The starting design was a 77-residue minibinder with four helices, set against a VapC family toxin from a type II toxin-antitoxin system of Nostocaceae.

Target sequence: MVILKFYNALKLSVGSSNIFITTVTLEEQLKGRLASISKCAIKPELLAVAHRNLRITQIYFCSMNLLEFDDAAYNSYQRLRQQKIQVGTQDLRIAAIALAKRAIVVTRNQKDFSKVPNLCLEYWTIDGYS

Starting binder: MVMERAIERFLRRYRRLRRRRGRGYRISAAELRRIGREELEEAAREEGFEELIEAPEDQWDQFFDLLAAAVREVRRQ

Folding the sequences together gives this model.
Amino acid sequence: MVILKFYNALKLSVGSSNIFITTVTLEEQLKGRLASISKCAIKPELLAVAHRNLRITQIYFCSMNLLEFDDAAYNSYQRLRQQKIQVGTQDLRIAAIALAKRAIVVTRNQKDFSKVPNLCLEYWTIDGYS
Amino acid sequence: MVMERAIERFLRRYRRLRRRRGRGYRISAAELRRIGREELEEAAREEGFEELIEAPEDQWDQFFDLLAAAVREVRRQ
């Protein structure tokens, strides 16, 4: 999962206002929830759980700060595509949003995002923080 | 609102720990997850969103990633 944040640390004195996720992330999670519902169609107990998980995802994202894939992100994405960077399409779209907004990408797995030129990255692991 | 409340609750508790244990304190992944779970569960009860307690593990991992990002920002200040 990838989190975006802005350089302006003054907003973080009030908690999470400087921390964002993208609608690309929302899209991926919704696809996963819909796929689970499809797989569970003939098993009522599992279907109920799959629908509850969709509801939980809706609650989560409704209370989050989201950044969208707007015209500036699209232009940034097209420039990145022309460079033939070996990064998955959805990760490249997240990177494009970050570049357009001058945001820092905070990620647990840096491998793919380090391939994007001029992208500001922060790395973290669950076992410790640098 | 519920996620912002949970993060706020977590950061308040993290700041108290940092003051008590000193500038060298580094929250472990286990501590972050335990405290984070406690604070999201409390915020969920307060806001009437108890469904969040039963969230699938990928949703919990996303929340813990948000807490880690928040911790790094507090440490920079």

The binder's helix 4 made the most extensive contact, running from the target's Arg33 and Tyr60, across its strand residues Ile3 and Trp124, to its Lys5 and Glu122. Helix 3 rested on the target's Ile59, helix 2 reached its Ile126 and Tyr129, and Met3 of helix 1 lay against its Tyr60, Ser63 and Met64.

All structures and binding outcomes here were computed, and none was checked by experiment. Each mutant was made from the incumbent, the best design up to that point, and compared with it.

## Mutant 1: R72Q

R72Q left predicted binding about the same, and the starting design stayed. On helix 4, Arg72 had formed a salt bridge with the target's Glu122 while sitting near its like-charged Lys5. Glutamine hydrogen-bonded to Glu122 and the backbone of the target's Tyr123 and Thr125, and touched Trp124. Losing an attraction and a repulsion together may have evened out.

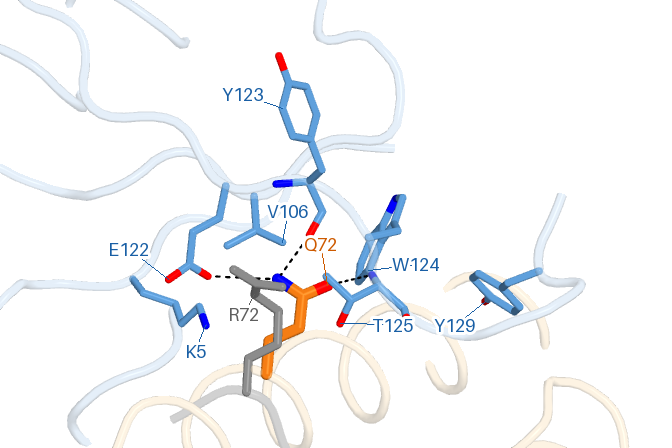
R72Q by the target's Lys5, Glu122 and Trp124, with the old side chain gray, the new one orange and target residues blue. These views use one predicted model apiece and draw its polar contacts as dashes; some don't hold up in repeat predictions, and the text doesn't count them.

## Mutant 2: Q62M

With Q62M, the design was about as likely to bind, by the model, and the swap was set aside. Gln62 on helix 4 had touched the target's Met1 and Tyr60, hydrogen-bonding to the latter. Methionine gave up that bond but also reached the target's Gln29 and Phe61, apparently an even trade.

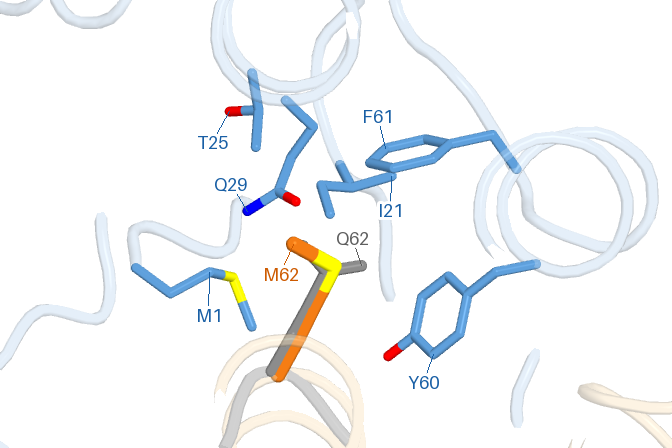
Q62M among the target's Met1, Gln29, Tyr60 and Phe61.

## Mutant 3: E4D, D65E

E4D with D65E gave a poorer predicted binder and was dropped. On helix 1, position 4 went from grazing the target's Ser16 to grazing its Ser63 and Asn65. On helix 4, Glu65 kept the aspartate's salt bridge to the target's Arg108 and its contact with Trp124. These contacts did not explain the decline.

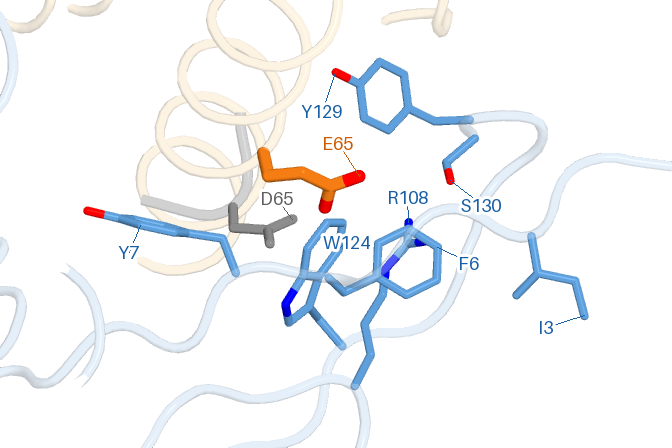
D65E near the target's Ile3, Arg108 and Trp124.

## Mutant 4: E4N, L32W, E54H, A55V

Together, E4N, L32W, E54H and A55V were predicted to weaken binding greatly, and none was kept. The model could no longer place the binder with confidence. Previously, Leu32 on helix 2 had rested on the target's Tyr129, while the other three residues had only brushed the target. Tryptophan may have been too bulky, but no one swap could be blamed.

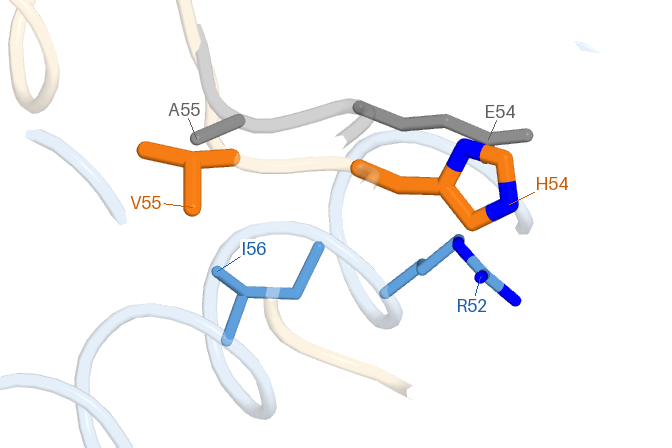
E54H and A55V with the target's Arg52 and Ile56.

## Mutant 5: Q59E

The Q59E mutant was much less likely to bind, by the model, and was discarded. Gln59 on helix 4 had hydrogen-bonded to the target's Arg33 and Thr57 and leaned on its Tyr60. Glutamate made a salt bridge with Arg33 and added a hydrogen bond to the target's Gln29, while the binder's Asp65 lost touch with the target's Trp124. Shedding water from a charge beside Tyr60 may have cost more than the new bonds returned.

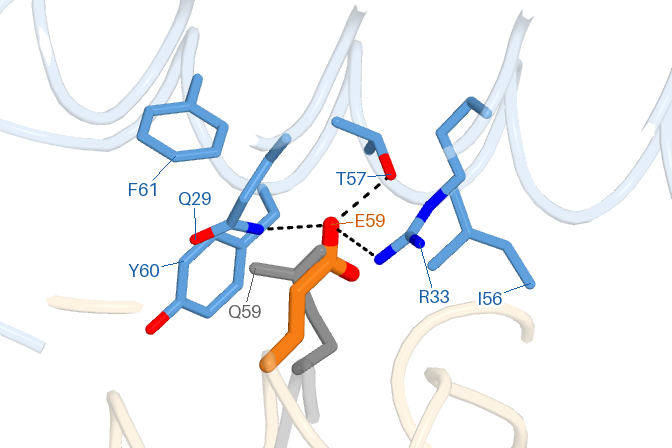
Q59E with the target's Gln29, Arg33, Thr57 and Tyr60.

## Mutant 6: E54L

E54L made a far poorer predicted binder and was not retained. Glu54 on helix 3 had only skimmed the target's Arg52 and Ile56, yet with leucine there was no reliable binding arrangement. Its negative charge near Arg52 perhaps mattered more than the light contact suggested. Losing this glutamate might also have contributed in mutant 4.

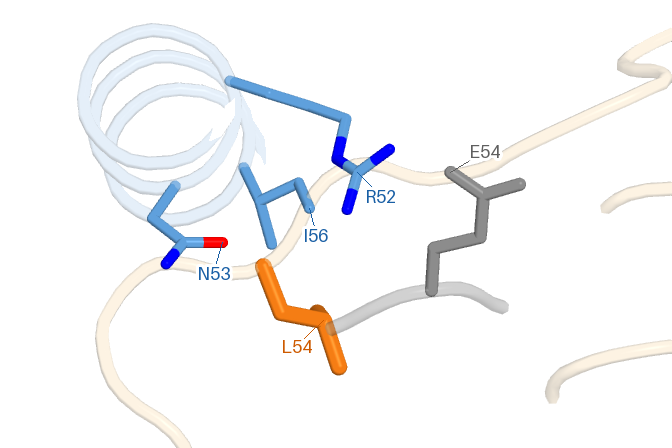
E54L, overlaid on the incumbent's pose, near the target's Arg52, Asn53 and Ile56.

## Mutant 7: D65F

D65F made no real difference to predicted binding, so the aspartate remained. Phenylalanine surrendered the salt bridge to the target's Arg108 but spread over its Met1, Ile3, Val106, Thr107, Arg108 and Trp124. This spot under helix 4 offered both a charge and a nonpolar surface, and either seemed to serve.

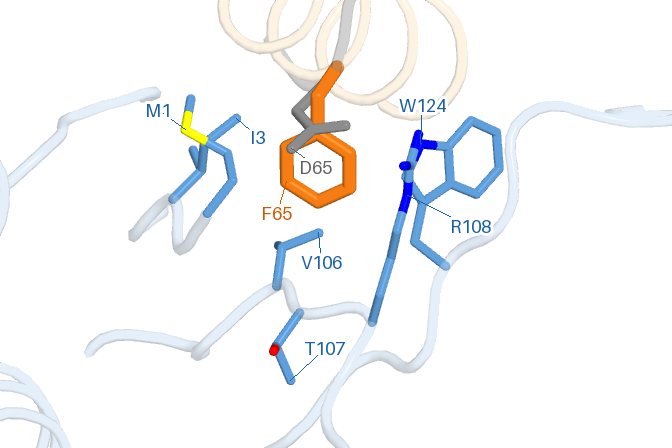
D65F among the target's Met1, Ile3, Val106, Arg108 and Trp124.

## Mutant 8: Q59L, L66V

Carrying Q59L and L66V, this mutant was predicted to bind more tightly and became the incumbent. Leu59 replaced the glutamine's hydrogen bonds with packing against the target's Ile56, Thr57 and Tyr60. Further along helix 4, Val66 kept the leucine's contacts with the target's Ile3 and Met64, and the binder's Asp65 gained a hydrogen bond to the target's Trp124. A nonpolar preference at 59 would fit the glutamate result too, though neither swap was tested alone.

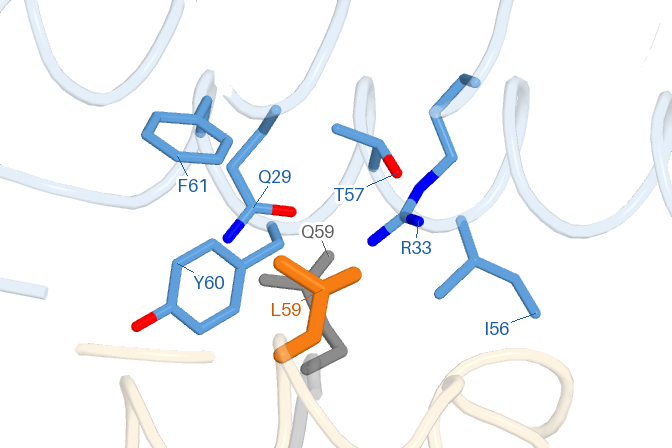
Q59L with the target's Arg33, Ile56, Thr57 and Tyr60.

## Mutant 9: E4L

After E4L, predicted binding was essentially unchanged, and the incumbent stood. Leucine settled on the target's Ser16 and Asn65, which glutamate had hardly reached, and the binder's Glu8 gained a hydrogen bond to Ser16. The binder's Val2 lost its backbone hydrogen bond to the target's Ser63, possibly offsetting those gains.

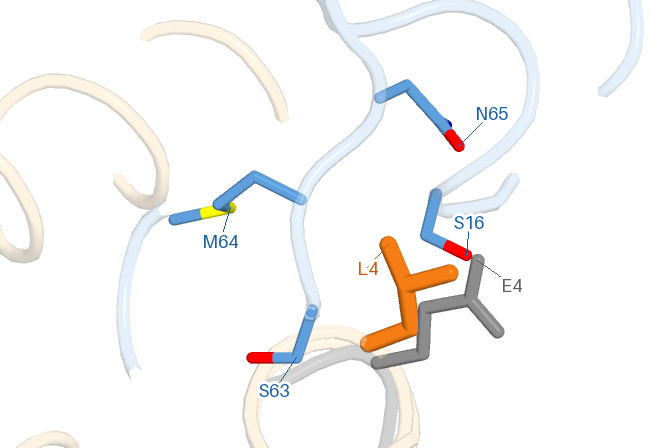
E4L beside the target's Ser16, Ser63, Met64 and Asn65.

## Mutant 10: S28T

S28T was neither a better nor a poorer predicted binder, and was left out. Neither serine nor threonine at this loop position made lasting contact with the target. The binder's Ile7 and Gln77 lost contact with the target's Ser16 and Val14, respectively, without evident cost.

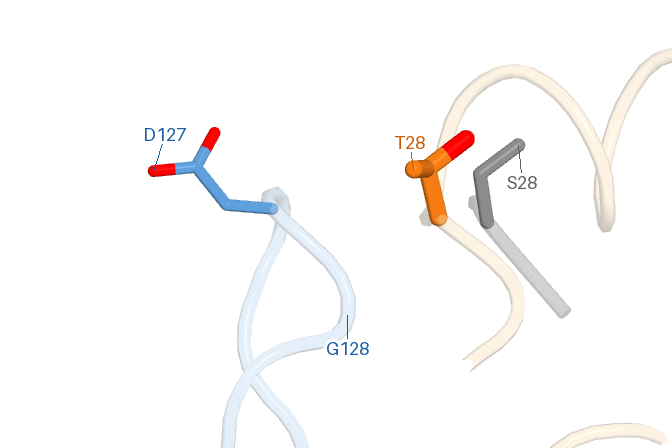
S28T with the target's Asp127 and Gly128.

## Mutant 11: V2P, E4L, Q62M, A69V

The combination of V2P, E4L, Q62M and A69V was predicted to strengthen binding, and all four went into the new incumbent. On helix 1, Pro2 rested on the target's Ser63 in place of the valine's backbone hydrogen bond. Leu4 made its own backbone bond to Ser63 and lay on the target's Ser16 and Asn65, while the binder's Glu8 hydrogen-bonded to Ser16.

On helix 4, Met62 extended beyond the target's Met1 and Tyr60 to its Thr25, Gln29 and Phe61. Val69 kept the alanine's contacts with the target's Ile3 and Val106 and exchanged Ile19 for Trp124. E4L and Q62M had each been neutral alone in earlier backgrounds, so the gain may have come from the other swaps or from their combined fit.

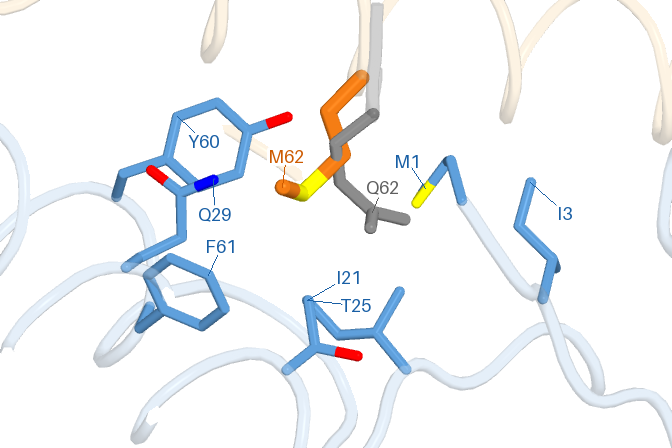
Q62M among the target's Met1, Thr25, Gln29, Tyr60 and Phe61.

## Mutant 12: E8D

E8D produced a better predicted binder, which took over as the incumbent. Like the glutamate, Asp8 on helix 1 touched the target's Ser16 and hydrogen-bonded to both its side chain and backbone. The contacts offered no clear explanation, though a shorter side chain may have given up less freedom in making the same bonds.

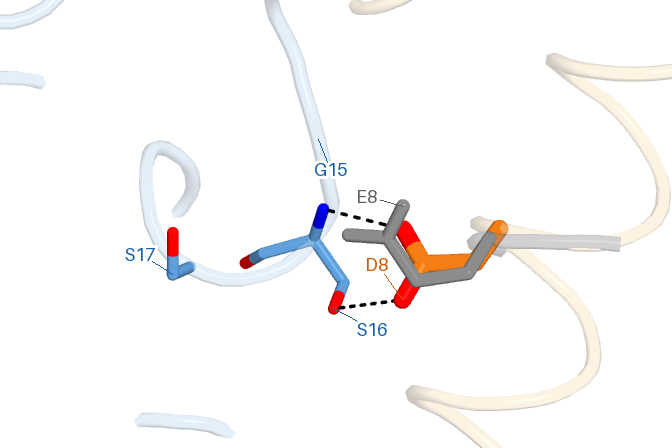
E8D next to the target's Gly15, Ser16 and Ser17.

## Mutant 13: A55R, F63Y

With A55R and F63Y, the design was predicted to bind far more weakly, and both were rejected. Arginine in the loop before helix 4 made only glancing contact, as alanine had. Phe63 on helix 4 had packed against the target's Tyr60 and made a backbone hydrogen bond to it, whereas tyrosine scarcely reached it. The binder's Glu51 and Leu52 also came away from the target's Ile59 and Tyr60, respectively. Either swap could have loosened this patch.

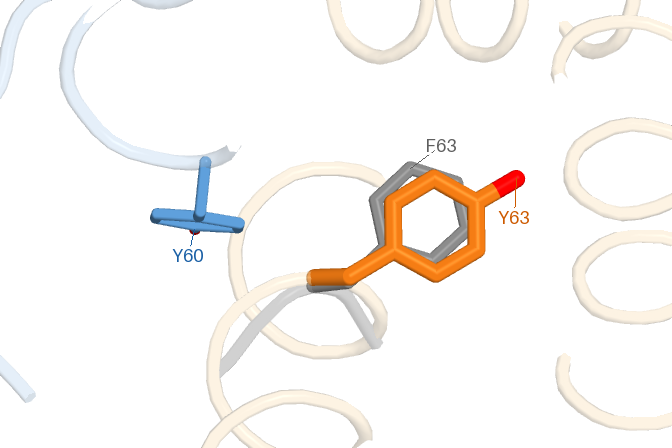
F63Y and the target's Tyr60.

## Mutant 14: L11D, A70G

L11D plus A70G left the design less likely to bind, by the model, and the incumbent held. Leu11 on helix 1 had covered the target's Val14 and Gly15, but aspartate made no stable contact. The binder's Arg15 and Val74 lost hold of Val14 too. Position 70 was marginal to the interface before and after, so uncovering Val14 was a plausible cause, although glycine could also have destabilized helix 4.

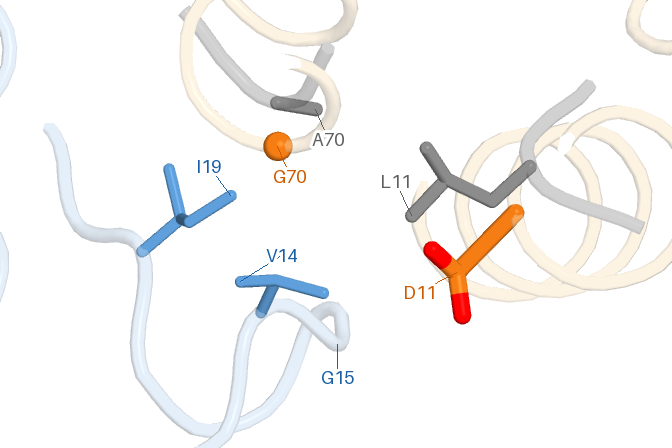
L11D and A70G near the target's Val14, Gly15 and Ile19.

## Mutant 15: V69K

V69K was predicted to weaken binding sharply, so valine stayed. Lysine touched the same target residues, Ile3, Val106 and Trp124, but probably paid heavily for bringing a charge into that nonpolar patch. The binder's Leu32 and Ala68 also lost contact with the target's Tyr129.

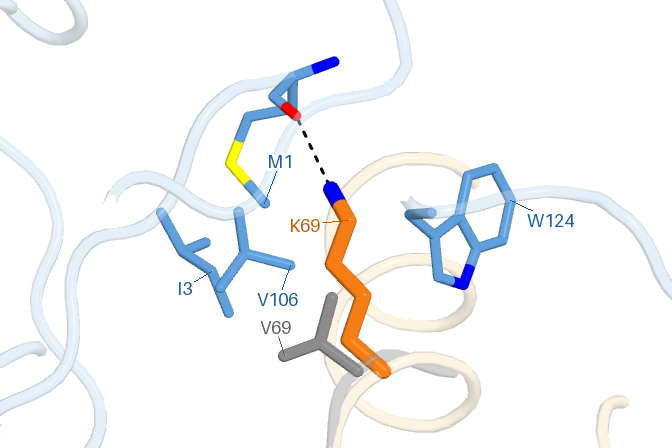
V69K against the target's Ile3, Val106 and Trp124.

## Mutant 16: D8Q, I27L, L52N, E54D

D8Q, I27L, L52N and E54D yielded a much poorer predicted binder and were not carried forward. Gln8 lost the aspartate's hydrogen bonds to the target's Ser16, and Asn52 on helix 3 lost the leucine's packing on the target's Ile59 and Tyr60. Leu27, in a loop, made firmer contact with the target's Tyr129, and Asp54 preserved the salt bridge that Glu54 by then made to its Arg52. The losses at 8 and 52 were the likeliest causes, but could not be separated.

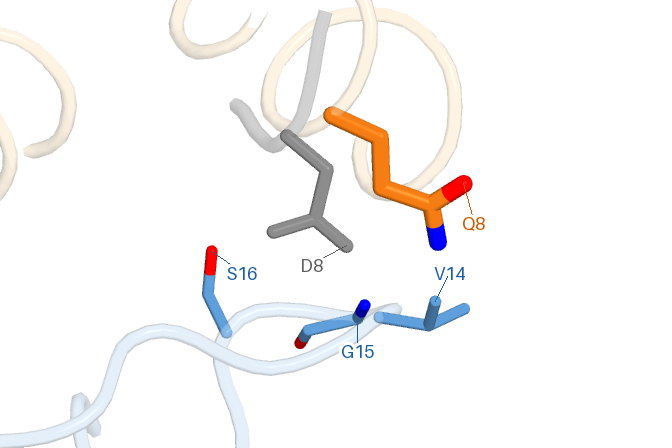
D8Q by the target's Val14, Gly15 and Ser16.

## Mutant 17: M1Q

M1Q had little effect on predicted binding and was not adopted. At the binder's N-terminus, glutamine lay against the target's Ser63 just as methionine had, suggesting a tolerant position.

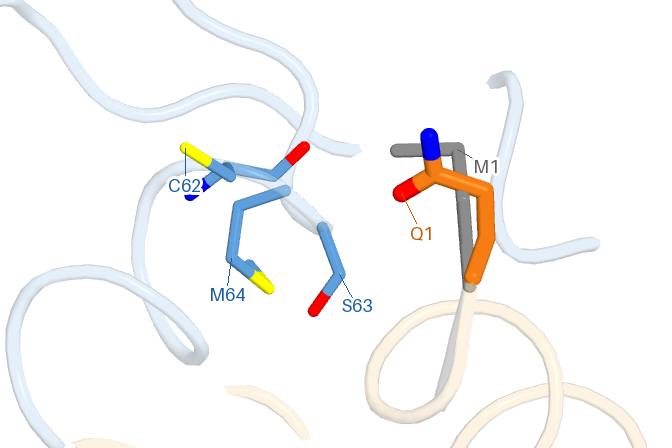
M1Q with the target's Cys62, Ser63 and Met64.

## What the predictions favored

The best design overall was mutant 12, carrying V2P, E4L, E8D, Q59L, Q62M, L66V and A69V. It was a far better predicted binder than the start, with a confidently modelled interface.

Final binder: MPMLRAIDRFLRRYRRLRRRRGRGYRISAAELRRIGREELEEAAREEGFEELIEAPEDLWDMFFDVLAVAVREVRRQ

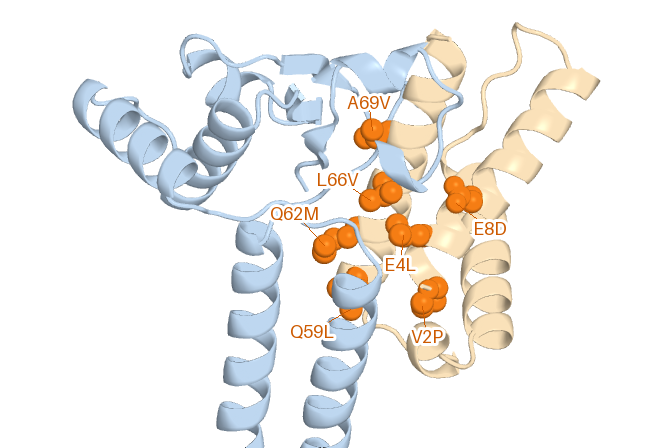
The final complex, with the target pale blue, the binder pale orange and side chains that differ from the start as orange spheres.

The predictions favored nonpolar side chains along the binder's helix 4. Leu59, Met62 and Phe63 surrounded the target's Tyr60, supported by Leu52 from helix 3, and valines at 66 and 69 covered the target's patch of Ile3, Val106 and Trp124. Most of this evidence came from combined swaps. On helix 1, the model preferred a short hydrogen-bonding acid at 8 for the target's Ser16, and appeared to favor leucine at 11 for its Val14.

Charge seemed best placed around these patches, with the binder's Glu54 at the target's Arg52, Asp58 at Arg33, Glu73 at Lys5 and Arg76 at Glu122. Of these, only Glu54 was tested. The salt bridges from binder positions 65 and 72 could each be traded for other contacts, and positions 1 and 28 tolerated the swaps tried.

The clearest things to avoid, by the model, were a charge at binder position 59 or 69, even with a salt bridge on offer at 59, and a nonpolar replacement for Glu54. Mutants that put polar residues at 11 or 52, or tyrosine at 63, were also poorer predicted binders, although each carried other swaps.